# Tuning a minibinder against a cold shock domain protein

The target was a cold shock domain-containing protein from Actinomycetota: MQGKMLWFNEEKEHGFILTDEGERLYVHRDGFSPGEIPVGRCAHLAVQFEVVEENGERRASGVSAISKDPSPRARRRGASRAAS

The starting design was a 65-residue minibinder: QNPFSAEEMALIEEFAPTVGDMIEHARRQGKGGITKDVIKEAYDVILDEVDDPKLALRIVLAIIQ

The predicted pose of the binder on its target:
């Protein structure tokens, strides 16, 4: 399933994803794939994930960025370079 | 009468669902829903987007009233 990050709160270790179907889906820090936890601003980051149920609540699991930066050293505030 | 500008109304509409998600999540956790913690979280998230502390606070308060 695909969508984009709406926001992620580092202090509370959770956030929400807007799925391509229009659902606002909860994600905990533990729901990210290793190394995929957002650091800093992540609004509009395209992601892929699976939906699971925990205690009757839906949430994202296995979350990872769809458009991973092949140049992991390049970090900037505001905008990231597209892969080129 | 609407005390908010067109820009403020657009932000309220944009972030209202996000704040609603926070409130609903807090309710599912057995908390009151609208708490200082939810208000701070909403403020932080909106601030990250608008980068204007006064505006972010104004939007949060407008949504939760």
């Amino acid at each position: 399933m695909q969508g984009k990050m709406l926001w992620f709160n580092e202090e509370k270790e959770h956030g929400f994803i807007l799925t391509d179907e229009g659902e606002r889906l909860y994600v905990h820090r533990d729901g990210f794939s290793p190394g995929e936890i957002p650091v800093g601003r992540c609004a509009h980051l395209a992601v892929q994930f699976e939906v699971v149920e925990e205690n009757g609540e839906r949430r994202a699991s296995g979350v990872s960025a769809i458009s991973k930066d092949p140049s992991p050293r390049a970090r900037r505030r505001g905008a990231s370079r597209a892969a080129s | 009468q609407n005390p908010f500008s067109a820009e403020e109304m657009a932000l309220i509409e944009e972030f209202a669902p996000t704040v609603g998600d926070m409130i609903e999540h807090a309710r599912r956790q057995g908390k009151g829903g609208i708490t200082k913690d939810v208000i701070k979280e909403a403020y932080d998230v909106i601030l990250d987007e608008v980068d204007d502390p006064k505006l972010a606070l104004r939007i949060v308060l407008a949504i939760i009233q």

The site lay on the target's strands and neighboring loops, where Trp7, His14, Phe16 and Tyr26 offered aromatic rings, Asn9 an amide, and Glu10, Glu11, Lys12, Arg24 and Arg41 charges. The binder met it with helix 1, including Thr18, Asp21, Met22 and His25, and helix 2, including Asp37, Glu41 and Val45.

All structures and outcomes here were computed, and none was measured in a laboratory. Each mutant was made from, and compared with, the reference: the best design up to that point.

## 1. Q29N/E41A

Binder Gln29, in helix 1, only grazed target Glu57. Binder Glu41, in helix 2, lay against target Trp7, Asn9, Lys12 and His14, hydrogen bonding to Asn9 and His14. The pair was predicted to weaken binding severely, and the mutant could not be placed reliably on the target. Alanine cannot make those side-chain hydrogen bonds, a likely cause, although neither substitution was tested alone.

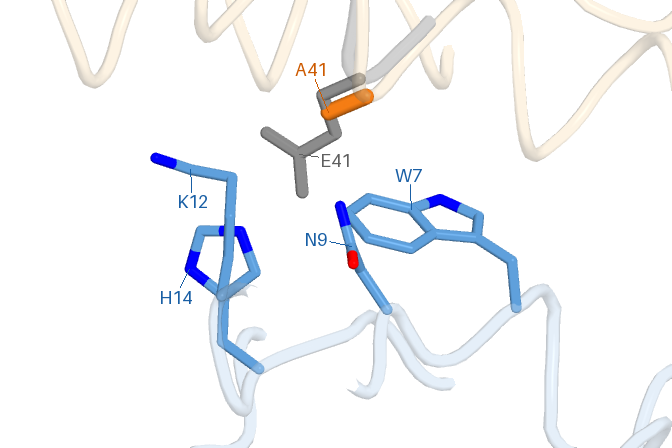
E41A laid onto the reference pose near target Trp7, Asn9, Lys12 and His14, with the old side chain gray, the new one orange and target residues blue. Here and below, any dashes link polar atoms that lie close in one sampled model; the text follows the consensus of the predictions, so the two can differ.

## 2. M22N

Met22, in the binder's helix 1, rested against target Trp7. With asparagine there, predicted affinity decreased sharply, and no dependable complex emerged. A short, polar amide is probably a poor replacement for a flexible, nonpolar chain beside an indole ring.

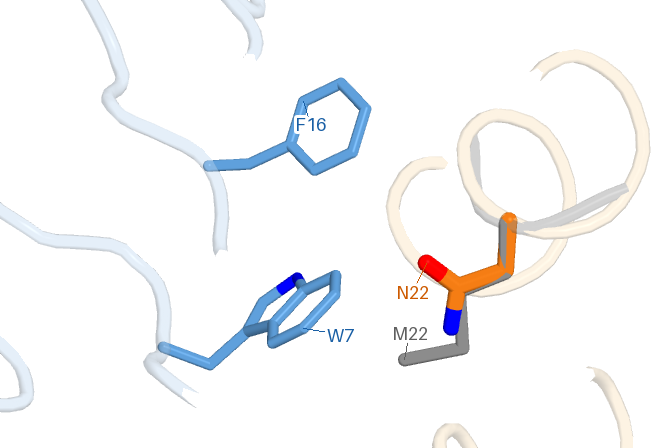
M22N laid onto the reference pose, with target Trp7 and Phe16.

## 3. M22G

The same methionine, the partner of target Trp7, became glycine. This was predicted to be very harmful, leaving the binder's placement uncertain. Glycine offers no side chain to cover the ring and also tends to destabilize helices, so either effect may have contributed.

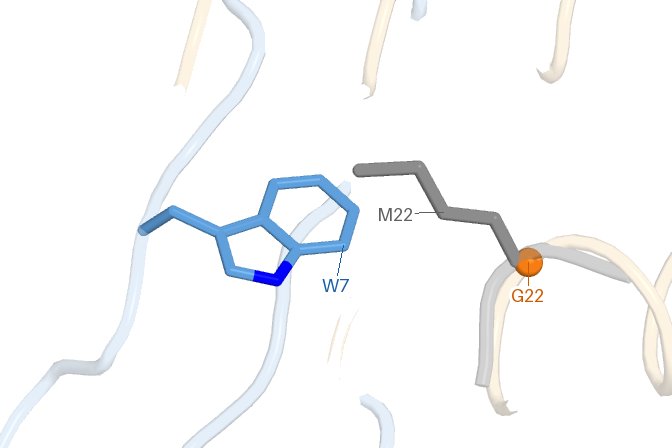
M22G laid onto the reference pose beside target Trp7.

## 4. D21P/M22F

Binder Asp21, in helix 1, touched target Phe16 and formed a salt bridge with target Arg24, while binder Met22 met target Trp7. Replacing both was predicted to diminish binding greatly. No reliable arrangement was found. Proline removes the charge and disrupts a helix's backbone hydrogen bonding, which could explain the loss, so the effect of phenylalanine alone remained unknown.

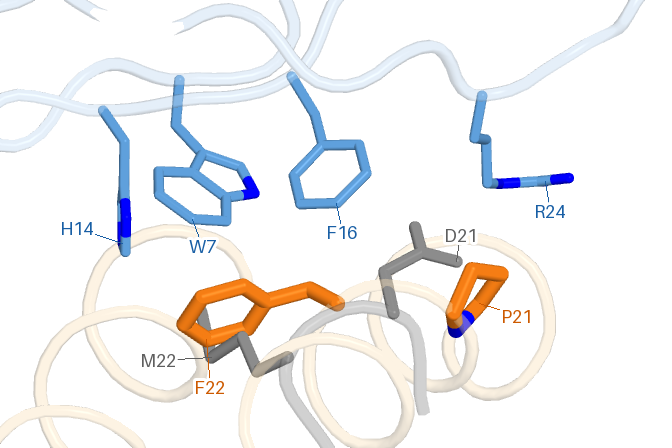
D21P/M22F with target Trp7, His14, Phe16 and Arg24.

## 5. D21K/H25Y

This mutant changed binder Asp21, paired with target Arg24, and binder His25, which leaned on target Tyr26 one helical turn later. Predicted affinity decreased steeply, and the model gave no trustworthy docking. Lysine would bring a positive charge toward the arginine, plausibly turning attraction into repulsion, but the bulkier tyrosine may have shared the blame.

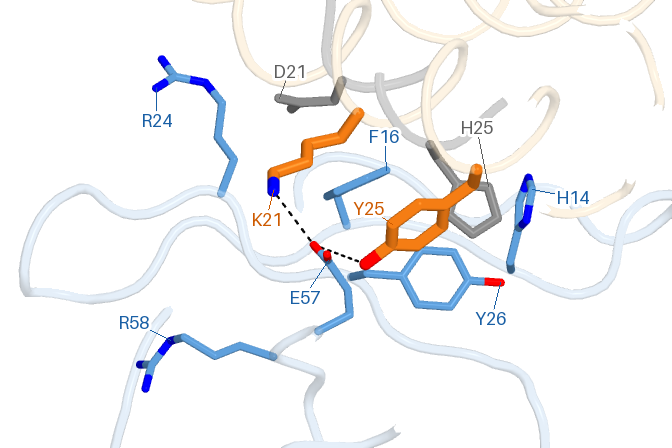
D21K/H25Y with target residues including His14, Phe16, Arg24 and Tyr26.

## 6. D37Q

Asp37, in the binder's helix 2, made a salt bridge with target Lys12. Glutamine was predicted to weaken binding, and the complex became too uncertain for its contacts to be read. A neutral amide cannot keep an ion pair, which suggests that the negative charge was useful.

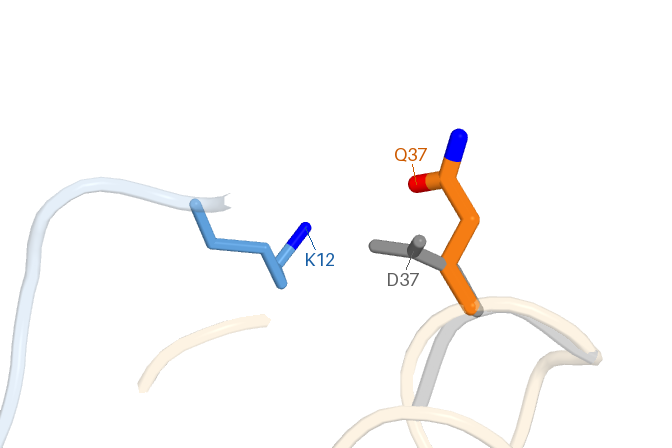
D37Q laid onto the reference pose beside target Lys12.

## 7. E13K/D48R

Binder Glu13, in helix 1, had no consistent contact with the target, and binder Asp48, in helix 2, sat against target Arg41. Together, these charge reversals were predicted to boost binding, and the mutant became the reference. Neither new side chain held a steady contact, and the salt bridge from binder Lys40 to target Glu11 was lost. The contacts did not explain the gain.

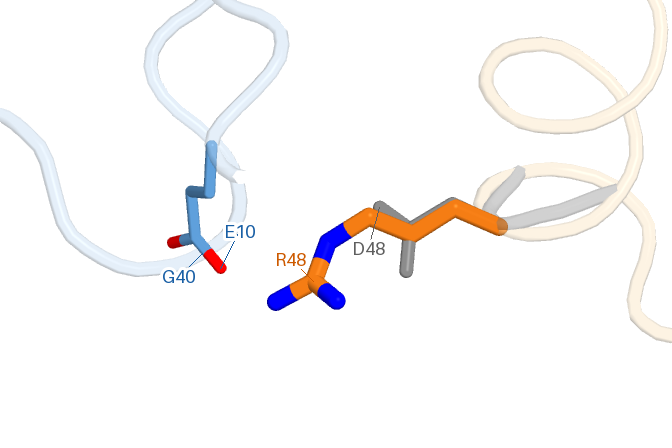
D48R with target Glu10 and Gly40, the old binder laid onto the new pose.

## 8. T18N

In the new reference, Thr18 of the binder's helix 1 touched target Trp7. Predicted affinity increased with asparagine, and T18N was carried forward alongside E13K/D48R.

Asn18 kept the ring contact and hydrogen bonded to target Arg24, as threonine had in the starting design. The binder also shifted: its Asp37 and Lys40 formed salt bridges with target Lys12 and Glu11, respectively, and its Glu41 came against target Trp7. The amide may have reached the arginine in a way that let helix 2 settle better too.

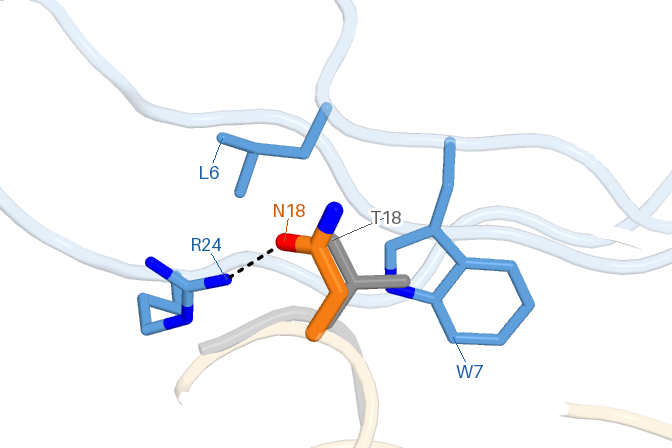
T18N with target Leu6, Trp7 and Arg24, the old binder laid onto the new pose.

## 9. R28H

Binder Arg28, in helix 1, made only a glancing contact with target Glu57. Histidine was predicted to be harmless but no improvement, so the reference stayed. His28 found no regular partner. Elsewhere, binder Lys31 approached the like-charged target Lys12, and binder Arg48 met target Gly40. The original contact probably contributed little, despite its opposite charges.

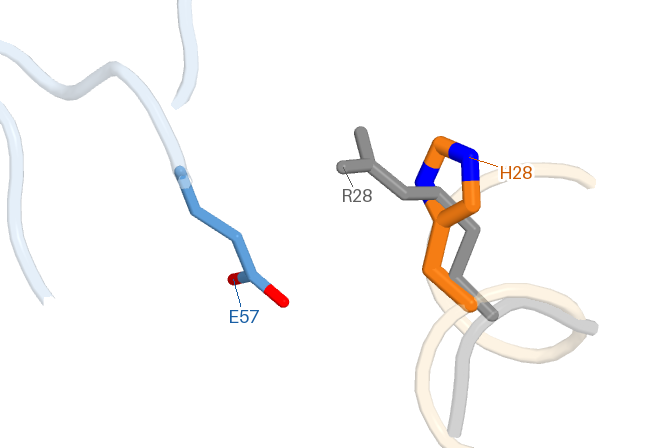
R28H with target Glu57.

## 10. D21Y/D44E

Binder Asp21 now nestled against target Trp7, Phe16 and Arg24, with a hydrogen bond to the tryptophan and a salt bridge to the arginine. Binder Asp44, in helix 2, sat near the similarly charged target Glu11. The substitutions were predicted to diminish binding drastically, with no credible placement. Tyrosine is large and neutral, and probably suited the aspartate's niche poorly, though D44E was not tested separately.

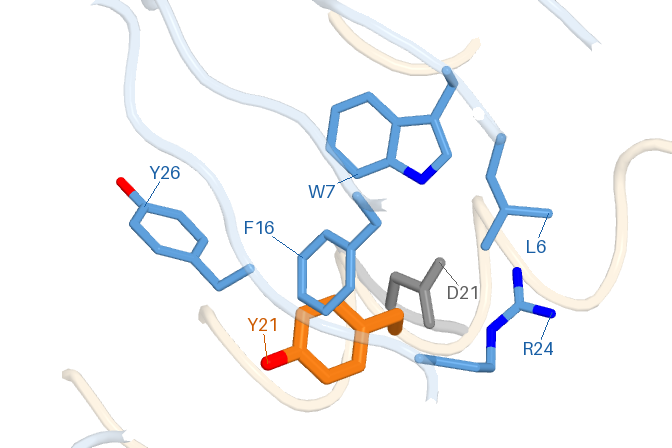
D21Y laid onto the reference pose among target Leu6, Trp7, Phe16, Arg24 and Tyr26.

## 11. E14K

Glu14, in the binder's helix 1, hydrogen bonded to target His44. Lysine was predicted to be harmful. It made no lasting contact, and binder Glu49 also stopped resting against target Arg41. A carboxylate can accept a hydrogen bond from histidine whereas a charged lysine cannot, which may account for part of the loss.

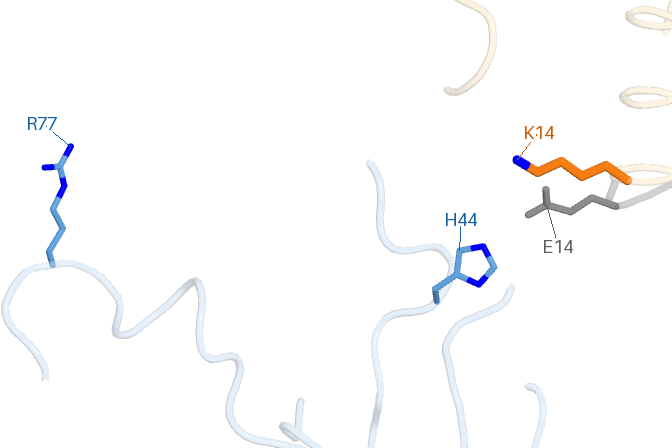
E14K with target His44 and Arg77.

## 12. R28Y/D37I/E41T

Binder Arg28 brushed target Glu57, and binder Asp37 paired with target Lys12. Binder Glu41 contacted target Trp7, Asn9 and Lys12 and hydrogen bonded to target Asn9 and His14. Predicted affinity decreased greatly, and the binding geometry was unresolved. Removing both acids from helix 2 likely dismantled its polar network, in keeping with mutants 1 and 6, but no single substitution could be blamed.

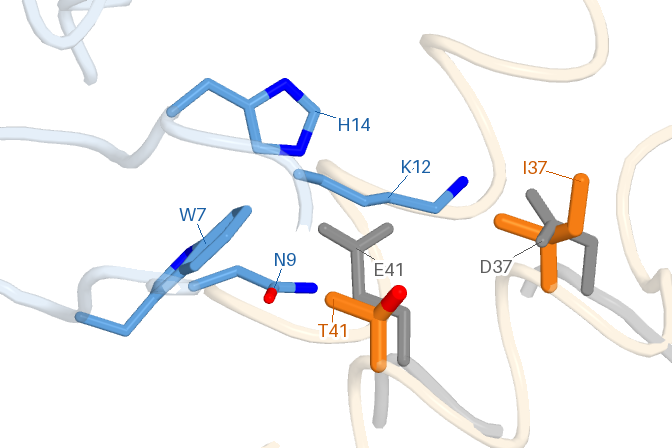
D37I/E41T laid onto the reference pose, with target Trp7, Asn9, Lys12 and His14.

## 13. Q29R

Gln29, in the binder's helix 1, had no stable target partner in this reference. With arginine, predicted affinity was essentially unchanged, and the substitution was not kept. Arg29 did not engage the target either, so the position apparently lay outside the working interface.

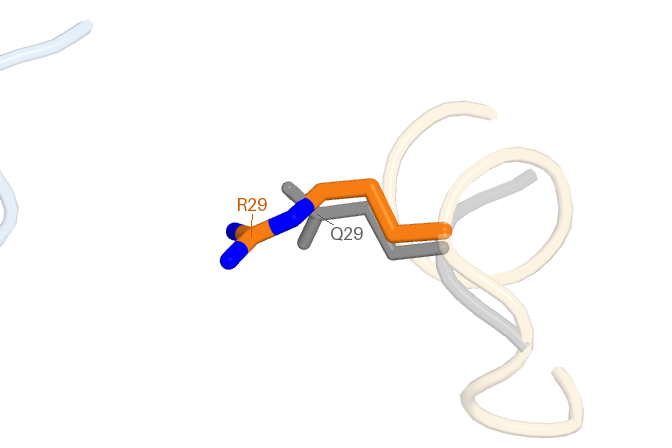
Q29R, with no target residue close enough to be drawn.

## 14. N18H

Binder Asn18 lay against target Trp7 and hydrogen bonded to target Arg24. Histidine was predicted to weaken binding.

His18 touched target Leu6 and Trp7 but lacked the hydrogen bond, and binder Asp21 lost its close packing with target Arg24. Binder His25 gained contact with target His14, while binder Lys31 neared the positive target Lys12. The added contacts seemingly could not repay a poorer fit around the arginine.

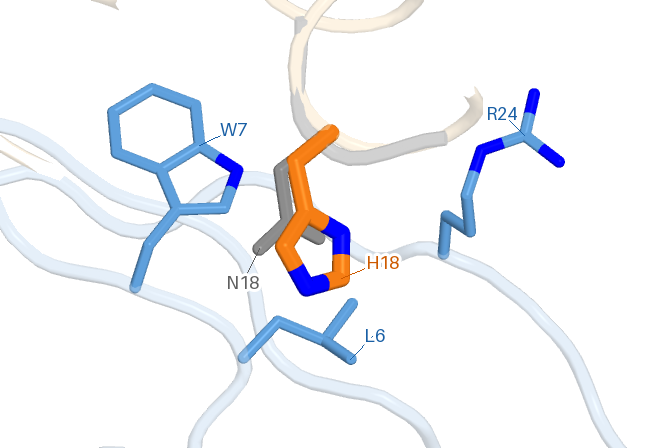
N18H with target Leu6, Trp7 and Arg24.

## 15. P17I/K40T

Binder Pro17, in helix 1, skimmed target Arg24, and binder Lys40, in helix 2, formed a salt bridge with target Glu11. The pair was predicted to diminish binding. Ile17 still scarcely reached the arginine, and Thr40 had no steady partner. The missing salt bridge is a plausible reason, although the substitutions were not separated and mutant 7 had improved despite losing it.

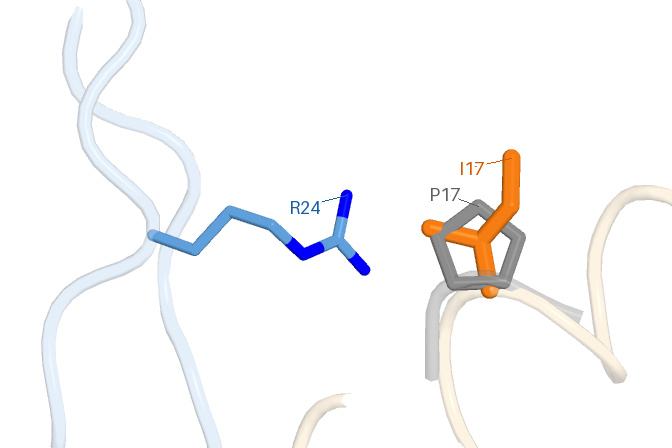
P17I with target Arg24.

## 16. D21E

This substitution kept the charge of binder Asp21, which contacted target Trp7, Phe16 and Arg24, and lengthened it by one methylene group. It was predicted to be severely harmful, and no convincing complex was obtained. Charge alone was evidently insufficient. Aspartate's shorter reach probably positioned the carboxylate to meet the tryptophan and arginine at once.

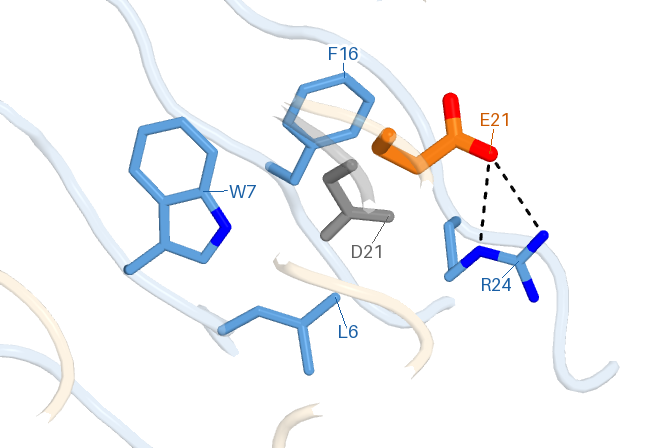
D21E with target Leu6, Trp7, Phe16 and Arg24.

## 17. Q1S/N2P/R48D

Gln1 and Asn2, in the binder's N-terminal loop, had no persistent target contacts. Binder Arg48 by now formed a salt bridge with target Glu10. The combination was predicted to strengthen binding and became the reference.

Ser1 and Pro2 did not engage the target, and the restored Asp48 sat near target Glu10, trading a salt bridge for neighboring like charges. These contacts did not account for the gain. Since D48R and R48D each appeared in an improved mutant with other substitutions, neither charge could be called preferable.

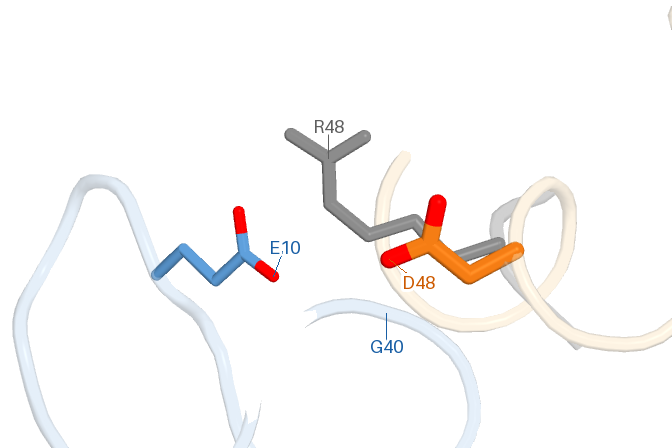
R48D with target Glu10 and Gly40.

## The resulting design and what the target wants

Mutant 17 was the best overall, with predicted binding far stronger than that of the starting design. Its net substitutions were Q1S/N2P/E13K/T18N.

Its sequence was: SPPFSAEEMALIKEFAPNVGDMIEHARRQGKGGITKDVIKEAYDVILDEVDDPKLALRIVLAIIQ

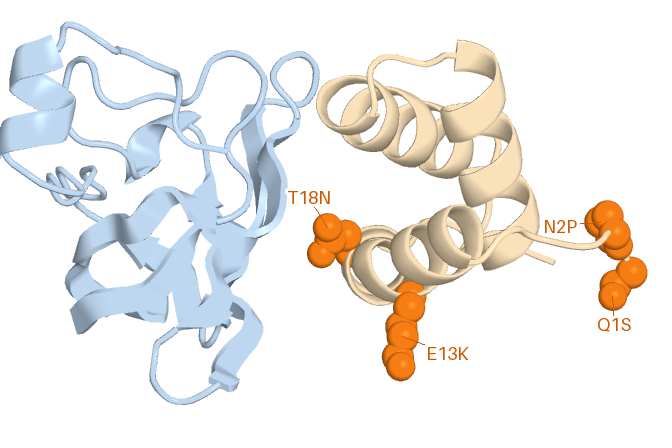
The whole final complex, with the target pale blue, the binder pale orange and side chains that differ from the start as orange spheres.

The predictions favor a binder that surrounds target Trp7 and satisfies the polar groups nearby. On binder helix 1, that means aspartate at 21 to meet target Trp7, Phe16 and Arg24, and asparagine at 18 to touch the tryptophan while hydrogen bonding to the arginine. Binder position 22 favors nonpolar methionine against the same ring. Binder His25 lay against target His14 and Tyr26, though it was never changed alone.

On binder helix 2, the predictions favor an acid at 37 for target Lys12. On evidence from combined substitutions only, they also favor glutamate at 41 for target Asn9 and His14, and lysine at 40 for target Glu11. Binder Val45 against target Trp7 and Asn9, and binder Glu49 paired with target Arg41, belonged to the final modelled interface but were not varied.

The predictions argue against replacing binder Asp21, even with glutamate, against asparagine or glycine at 22, histidine at 18 or lysine at 14, and against stripping the acids from 37 and 41. Binder positions 28 and 29 appear more tolerant, having accepted histidine and arginine, respectively, with little change in predicted affinity.